Student: The target is a DUF3717 domain-containing protein from Burkholderiaceae, possibly just one domain of it, and the design is an 86-residue minibinder.

Target: MTVYTIEQVEAAINYWRVHDATGEDAALCASARVLADVYGLMIYHHASSVSAGTFTAEQLRAVEVGLTQAAQSSGH

Starting binder: QNKLKKNLSKAVKEAIELIEKWAETGSLGGFVDEPLYNLSEEELEELLDVLRELAEQSANDPKKAKYYRDVIEIVRIILEYYKKNQ

Modelled complex:
């Protein structure tokens, strides 16, 4: 059972905002938006964590890539 | 312009201060802090109005304007859950 904290979801959103923000006048990119749906629901419920079992496939891919990339930037 | 901050609840004013602080770095730092978690639906509507003004006032700073637009989208998502789940 994989559980993500709201801080992990936030970090993944911030990765995607920076990674795909080259246009500067675009709204949240697709990956950031699908995670913003998770983030907003967590805020609405005052939830500090969320189970990966509730994620769509797109949300799961977005969070895993975002966290992996954030970890790799700090790992070397 | 007085309605941006004078008629706002204490919680909304605190949320705006955090969001403005994080606008300088472009990072979503303020939404996990306790004041943002405690906003009512009505307070989120008030916050949304101020964020739109801040985004407009930041037109000459594309990084900051984008930050406010991103926060606006997150607040809109939260408000959508309130509408669906009341």
């Amino acid at each position: 059972m994989t559980v993500y904290t709201i801080e992990q979801v936030e970090a993944a959103i911030n990765y995607w905002r920076v990674h795909d923000a080259t246009g500067e006048d675009a709204a949240l990119c697709a990956s950031a938006r699908v995670l913003a749906d998770v983030y907003g629901l967590m805020i609405y419920h005052h939830a500090s964590s969320v189970s990966a079992g509730t994620f769509t496939a797109e949300q799961l891919r977005a969070v895993e890539v975002g966290l992996t990339q954030a970890a790799q930037s700090s790992g070397h | 312009q007085n309605k941006l901050k004078k008629n706002l609840s204490k919680a909304v004013k605190e949320a705006i201060e955090l969001i403005e602080k994080w606008a300088e770095t472009g990072s979503l730092g303020g939404f996990v802090d306790e004041p943002l978690y405690n906003l009512s639906e009505e307070e989120l509507e008030e916050l949304l109005d101020v964020l739109r003004e801040l985004a407009e006032q930041s037109a000459n700073d594309p990084k900051k304007a984008k930050y406010y637009r991103d926060v606006i989208e997150i607040v809109r998502i939260i408000l959508e859950y309130y509408k669906k789940n009341q």

Where do they meet?

Tutor: The site is mostly helical, spanning target Ile6 to Arg17 and Arg33 to Tyr44, with loops around Leu28 and His46. The binder covers it with a long loop and its third helix. All structures and binding effects here are computational predictions, not measurements.

Student: What do the binder substitutions Leu28→Ile and Ile78→Ser do?

Tutor: They are expected to reduce affinity. Ile28 keeps the backbone hydrogen bond to target Asn14 but loses packing against Ile13 and Asn14. Ser78 still meets target Gly40 and Ile43, adding a hydrogen bond to the Gly40 backbone, but offers less nonpolar surface, a plausible cost. The start remains the running best.

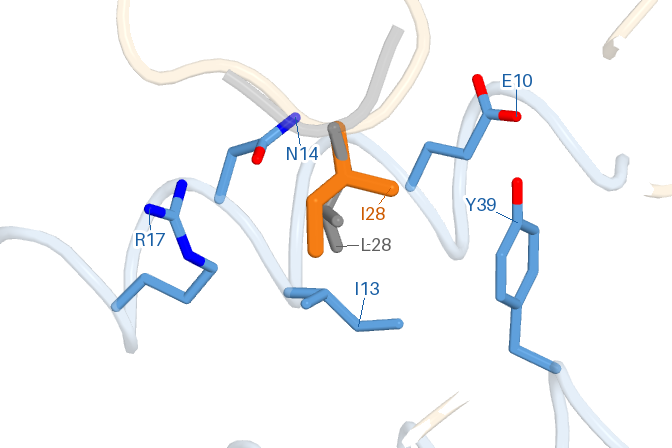
Binder Leu28→Ile near target Ile13, Asn14 and Arg17, with the old side chain gray, the new one orange and target residues blue. Here and below, any dashes link polar atoms that lie close in one sampled model; the description keeps to bonds found in a majority of the models.

Student: And Tyr67→Leu with Arg69→Lys?

Tutor: This mutant is expected to enhance affinity and becomes the running best. The local contacts don't explain why: position 67 only grazes target Arg17 either way, and Lys69 loses arginine's contact with target Asp25. Elsewhere, binder Phe31 reaches target Glu7, and binder Glu34 hydrogen-bonds to target Tyr39, though close to the like-charged Glu10.

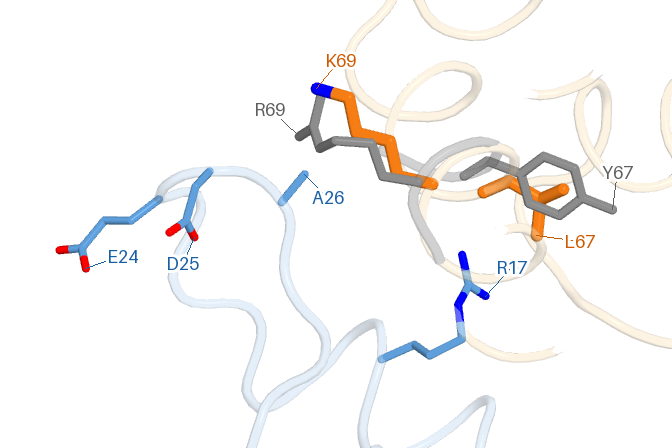
Binder Tyr67→Leu and Arg69→Lys with target Arg17, Glu24, Asp25 and Ala26.

Student: Building on that, what about Tyr37→Asp and Asp70→Ile?

Tutor: The pair is expected to reduce affinity, and the pose shifts. Asp37 hydrogen-bonds to target His46 but lacks tyrosine's backbone bond to it and its packing against Ile6 and Ile43. Ile70 reaches target Ile13 but cannot form the salt bridge with Arg17. Either loss could matter.

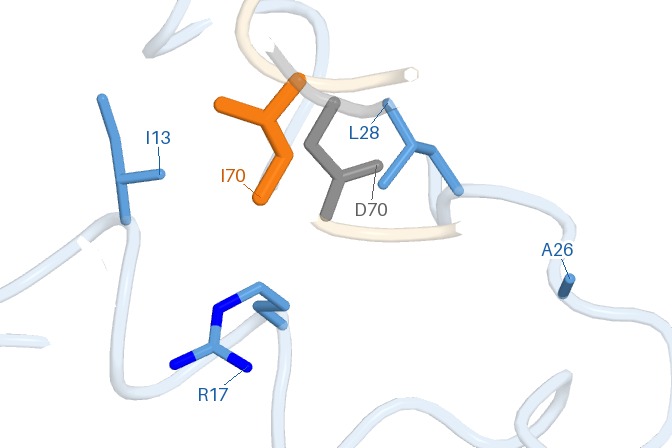
Binder Asp70→Ile with target Ile13, Arg17 and Leu28.

Student: Leu67→Trp and Glu73→Asp?

Tutor: Expect reduced affinity. Trp67 rests against target Arg17, while the shorter Asp73 trades its salt bridge with target Arg33 for a hydrogen bond to the target's Leu28 backbone. The binder loop also loses its Glu34 bond to target Tyr39.

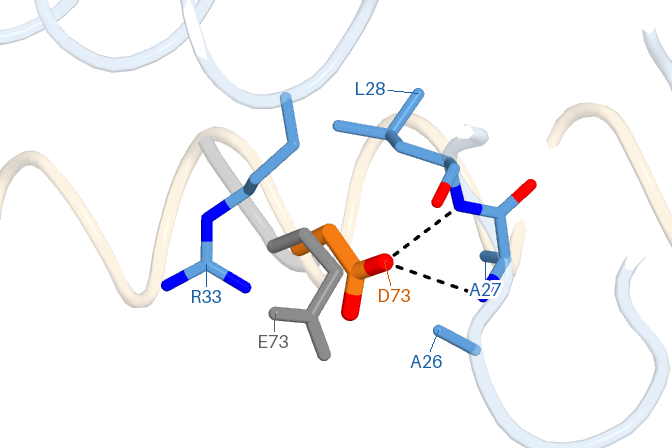
Binder Glu73→Asp with target Leu28 and Arg33.

Student: What if Asp70→Ile comes with Gly30→Met?

Tutor: That is also expected to reduce affinity. Met30 goes from glycine's faint contact with target Glu10 to lying against Tyr39 and Ile43, but the salt bridge to target Arg17 disappears again. Extra nonpolar contact apparently doesn't replace that charge pair.

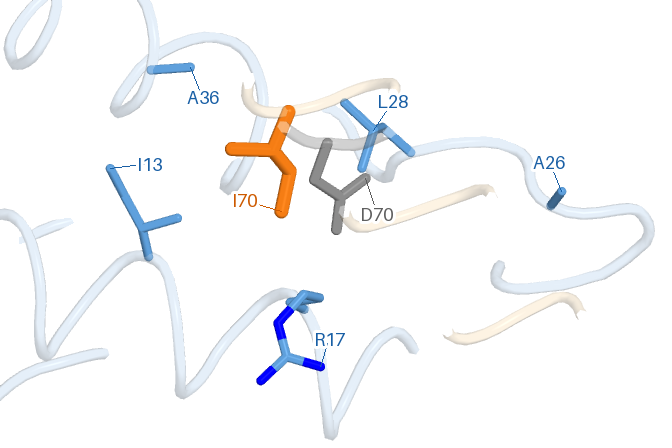
Binder Asp70→Ile with target Ile13, Arg17, Leu28 and Ala36.

Student: How about Leu28→Lys and Glu73→Val?

Tutor: Affinity is expected to fall. Binder Leu28 nestles among target Glu10, Ile13, Asn14 and Arg17, whereas lysine makes no lasting contact, and binder Gly26 loses its backbone bond to Arg17. A positive charge may sit poorly beside that arginine. Val73 still touches target Leu28, without bridging to Arg33.

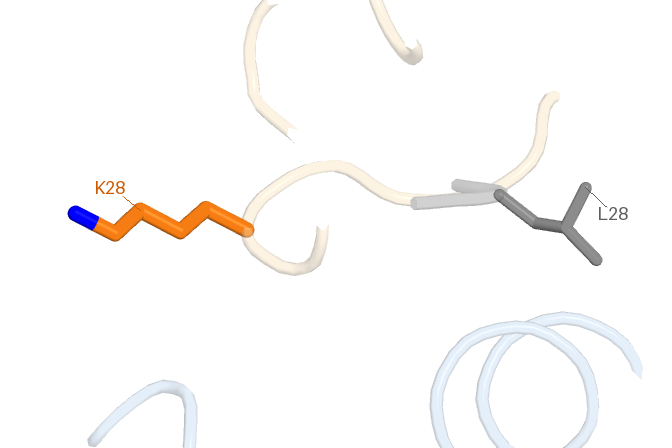
Binder Leu28→Lys, with the old binder overlaid on the new pose and no target residue near enough to draw.

Student: Ser27→Asn with Leu28→Phe?

Tutor: Affinity is expected to stay about the same, so the running best stands. Position 27 remains marginal. Phe28 keeps the backbone bond to target Asn14 and packs against Glu10, Ile13 and now Tyr39, suggesting room for a larger nonpolar group.

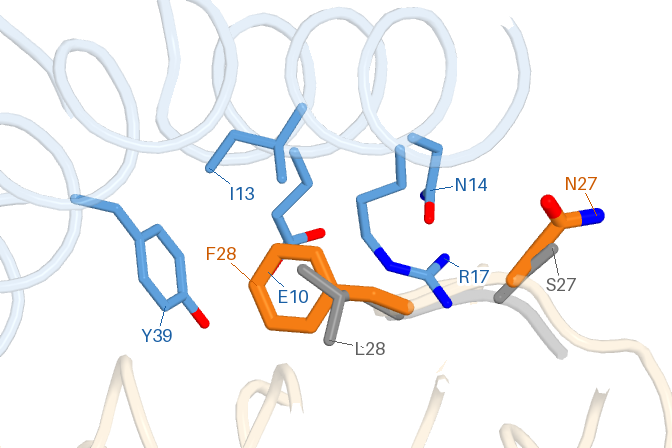
Binder Ser27→Asn and Leu28→Phe with target Glu10, Ile13, Asn14, Arg17 and Tyr39.

Student: Leu28→His with Tyr82→Phe?

Tutor: These are expected to reduce affinity. His28 touches only target Asn14, and the backbone bonds to Asn14 and Arg17 from this part of the loop vanish. Phe82 meets target Tyr44 as tyrosine does, so the more polar residue at 28 is the likelier cause.

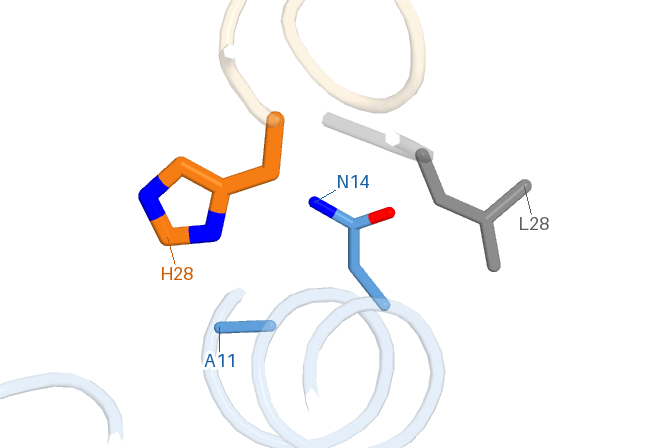
Binder Leu28→His with target Ala11 and Asn14.

Student: What happens with Gly29→His and Ile77→Thr?

Tutor: The expectation is reduced affinity. Position 29 just brushes target Glu10, before and after. Ile77 lies against target Ala36 and Asp37, which the smaller, more polar threonine hardly reaches, probably loosening the fit between the helices.

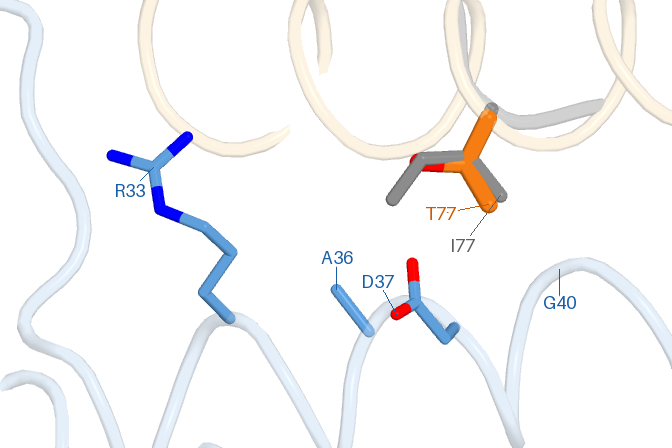
Binder Ile77→Thr with target Ala36, Asp37 and Gly40.

Student: Glu34→Val and Ile74→Met?

Tutor: Together they are expected to reduce affinity. Val34 removes the like-charge pairing with target Glu10, but also the hydrogen bond to Tyr39. Met74 retains isoleucine's contact with target Tyr39, while binder Leu36 loses target Ile43. Neither substitution can be singled out.

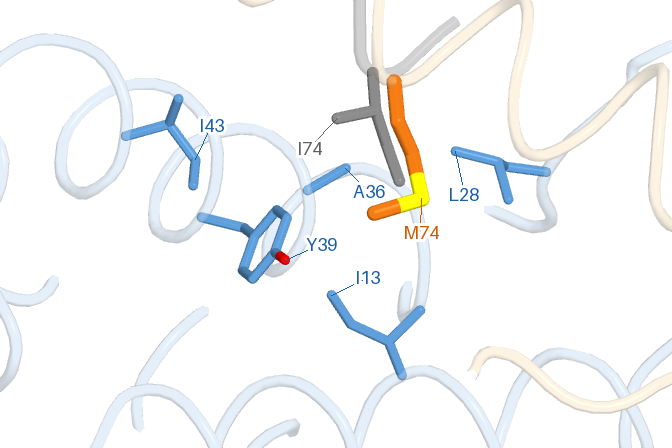
Binder Ile74→Met with target Ile13, Ala36, Tyr39 and Ile43.

Student: Ile74→Lys and Tyr81→Phe?

Tutor: This mutant is expected to reduce affinity sharply, and no reliable bound arrangement emerges. In the running best, Ile74 meets target Tyr39, and Tyr81 lies across target Gly40, Leu41 and Tyr44. Burying a lysine may be costly, though the lost hydroxyl at 81 could contribute.

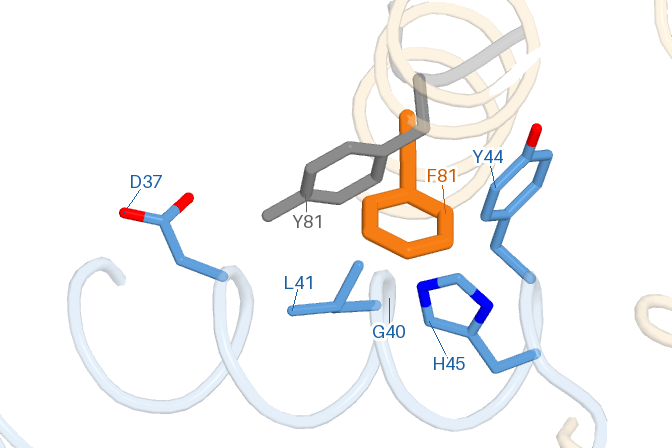
Binder Tyr81→Phe, overlaid on the earlier design's pose, with target Asp37, Gly40, Leu41 and Tyr44.

Student: Phe31→Glu with Glu73→Leu?

Tutor: Little change in affinity is expected. Glu31 gives up phenylalanine's contacts with target Glu7 and Glu10. Leu73 stays against target Leu28 without the Arg33 salt bridge. Both the ring and that bridge therefore seem dispensable.

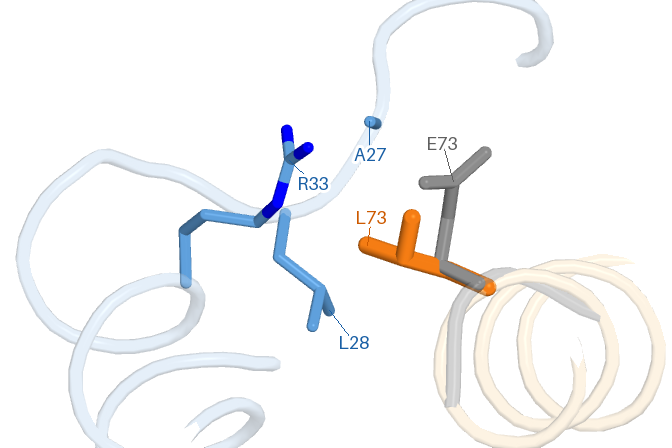
Binder Glu73→Leu with target Ala27, Leu28 and Arg33.

Student: Gly29→Arg and Asp70→Gln?

Tutor: They are expected to reduce affinity. Arg29 only skims target Asn14. Gln70 hydrogen-bonds to target Arg17 and the Ala27 backbone, but is neutral. With the isoleucine mutants, this suggests that the charge at 70 matters, although it never changes alone.

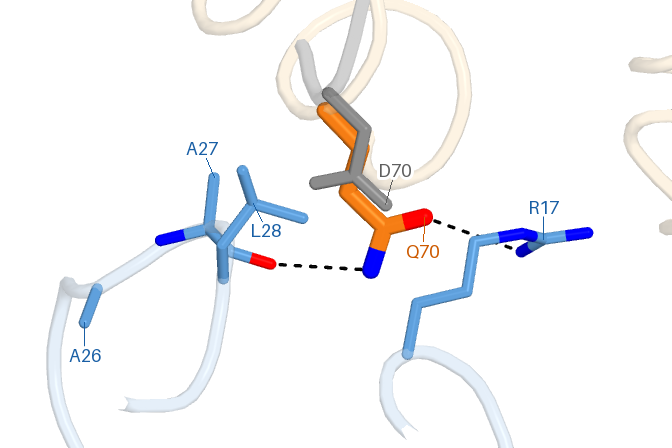
Binder Asp70→Gln with target Arg17, Ala27 and Leu28.

Student: Glu34→Gln and Lys66→Leu?

Tutor: Expected affinity is essentially unchanged. Gln34 keeps the bond to target Tyr39, replaces the like-charge pairing at Glu10 with a hydrogen bond, and touches Ile43. Leu66 loses lysine's contact with target Ala21. The tidier chemistry brings no net gain, so neither is carried forward.

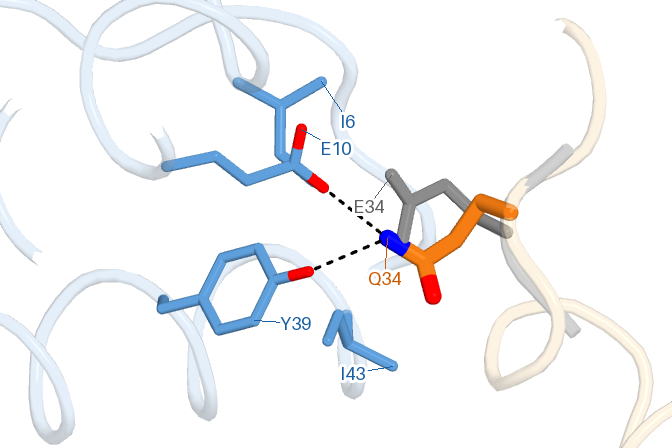
Binder Glu34→Gln with target Glu10, Tyr39 and Ile43.

Student: Phe31→Leu and Tyr37→Trp?

Tutor: Affinity is expected to hold roughly level. Leu31 has no stable target contact. Trp37 preserves the backbone bond to target His46 and packs against Ile6, His46, Ala47 and Ser48, though no longer Ile43. This edge seems to tolerate bulk.

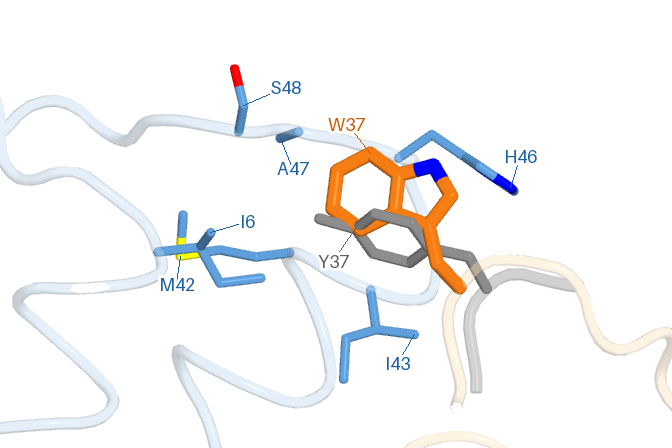
Binder Tyr37→Trp with target Ile6, His46, Ala47 and Ser48.

Student: Leu36→Phe and Tyr37→Phe?

Tutor: The expected effect on affinity is neutral. Both rings touch target Ile43, as their predecessors do. Phe37 keeps the backbone bond to target His46 but drops Ile6 and the hydrogen bond to the Ala47 backbone, so tyrosine's hydroxyl appears optional.

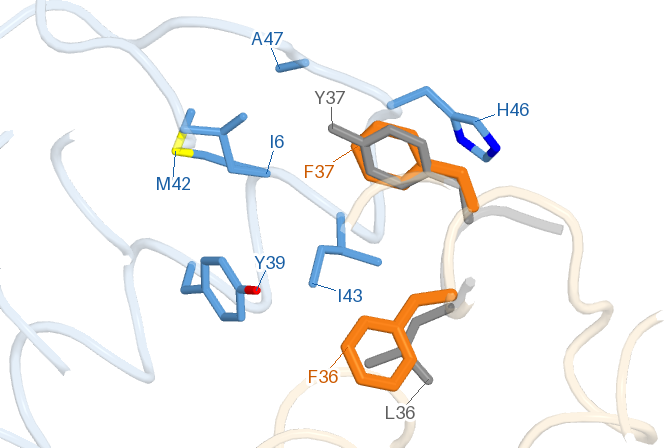
Binder Leu36→Phe and Tyr37→Phe with target Ile6, Ile43, His46 and Ala47.

Student: Leu28→Ile with Tyr37→Met?

Tutor: This pair is expected to enhance affinity, making it the running best. Ile28 keeps the backbone bond to target Asn14 and the contact with Arg17, exchanging its other packing for Tyr39. Met37 retains target Ile43 and His46, backbone bond included, and binder Glu34 now covers target Ile6. Flexible methionine may fit more easily, but neither substitution is isolated. Ile28's success here does point toward Ser78 as the earlier liability.

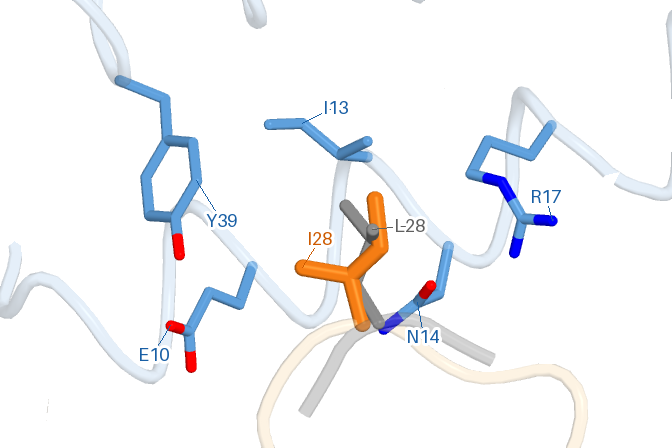
Binder Leu28→Ile with target Asn14, Arg17 and Tyr39.

Student: From there, Gly30→Ser and Ala65→Phe?

Tutor: Reduced affinity is expected. Ser30 loses glycine's slight contact with target Glu10, while Phe65 reaches target Glu24, which alanine does not. These contacts hardly explain the drop; perhaps the loop needs glycine's flexibility.

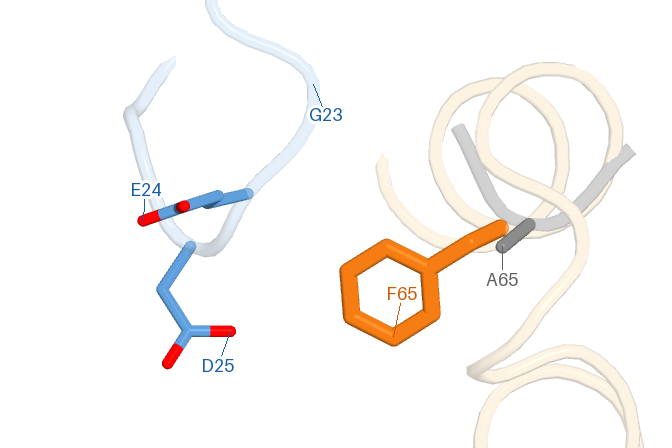
Binder Ala65→Phe with target Gly23, Glu24 and Asp25.

Student: Which design is best overall?

Tutor: The one carrying Leu28→Ile, Tyr37→Met, Tyr67→Leu and Arg69→Lys. It is expected to enhance affinity greatly over the start, with a confidently modelled interface in which Lys69 now forms a salt bridge with target Asp25.

Final binder: QNKLKKNLSKAVKEAIELIEKWAETGSIGGFVDEPLMNLSEEELEELLDVLRELAEQSANDPKKAKLYKDVIEIVRIILEYYKKNQ

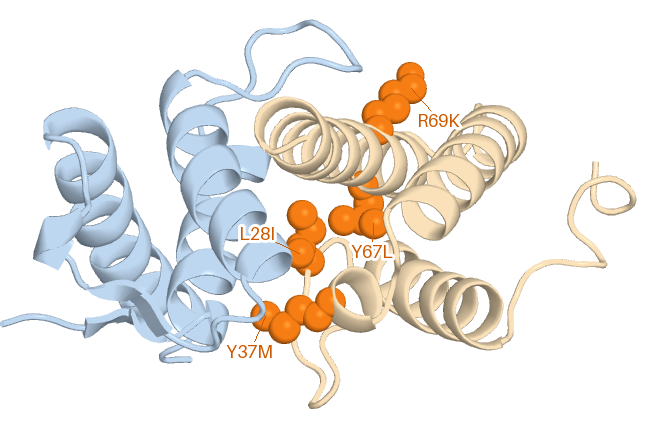
The final complex, with the target pale blue, the binder pale orange and side chains that differ from the start as orange spheres.

Student: So what does this target want from a binder?

Tutor: The predictions favor a loop anchored by backbone hydrogen bonds from binder positions 26, 28 and 37 to target Arg17, Asn14 and His46, respectively. Positions 28 and 37 suit hydrophobic side chains, with isoleucine and methionine the best pairing tried, and 34 suits a hydrogen-bond partner for target Tyr39. On the binder's helix, they favor Asp70 opposite target Arg17, isoleucines at 74, 77 and 78 along the target helix from Ala36 to Ile43, and aromatic rings at 81 and 82 against target Tyr44. Binder positions 31 and 73 look more forgiving.

Since substitutions come in pairs, individual blame is inferred. Still, the predictions argue against neutralizing Asp70, replacing the loop glycines at 29 and 30, or putting polar or charged side chains at binder positions 28, 37, 74, 77 and 78.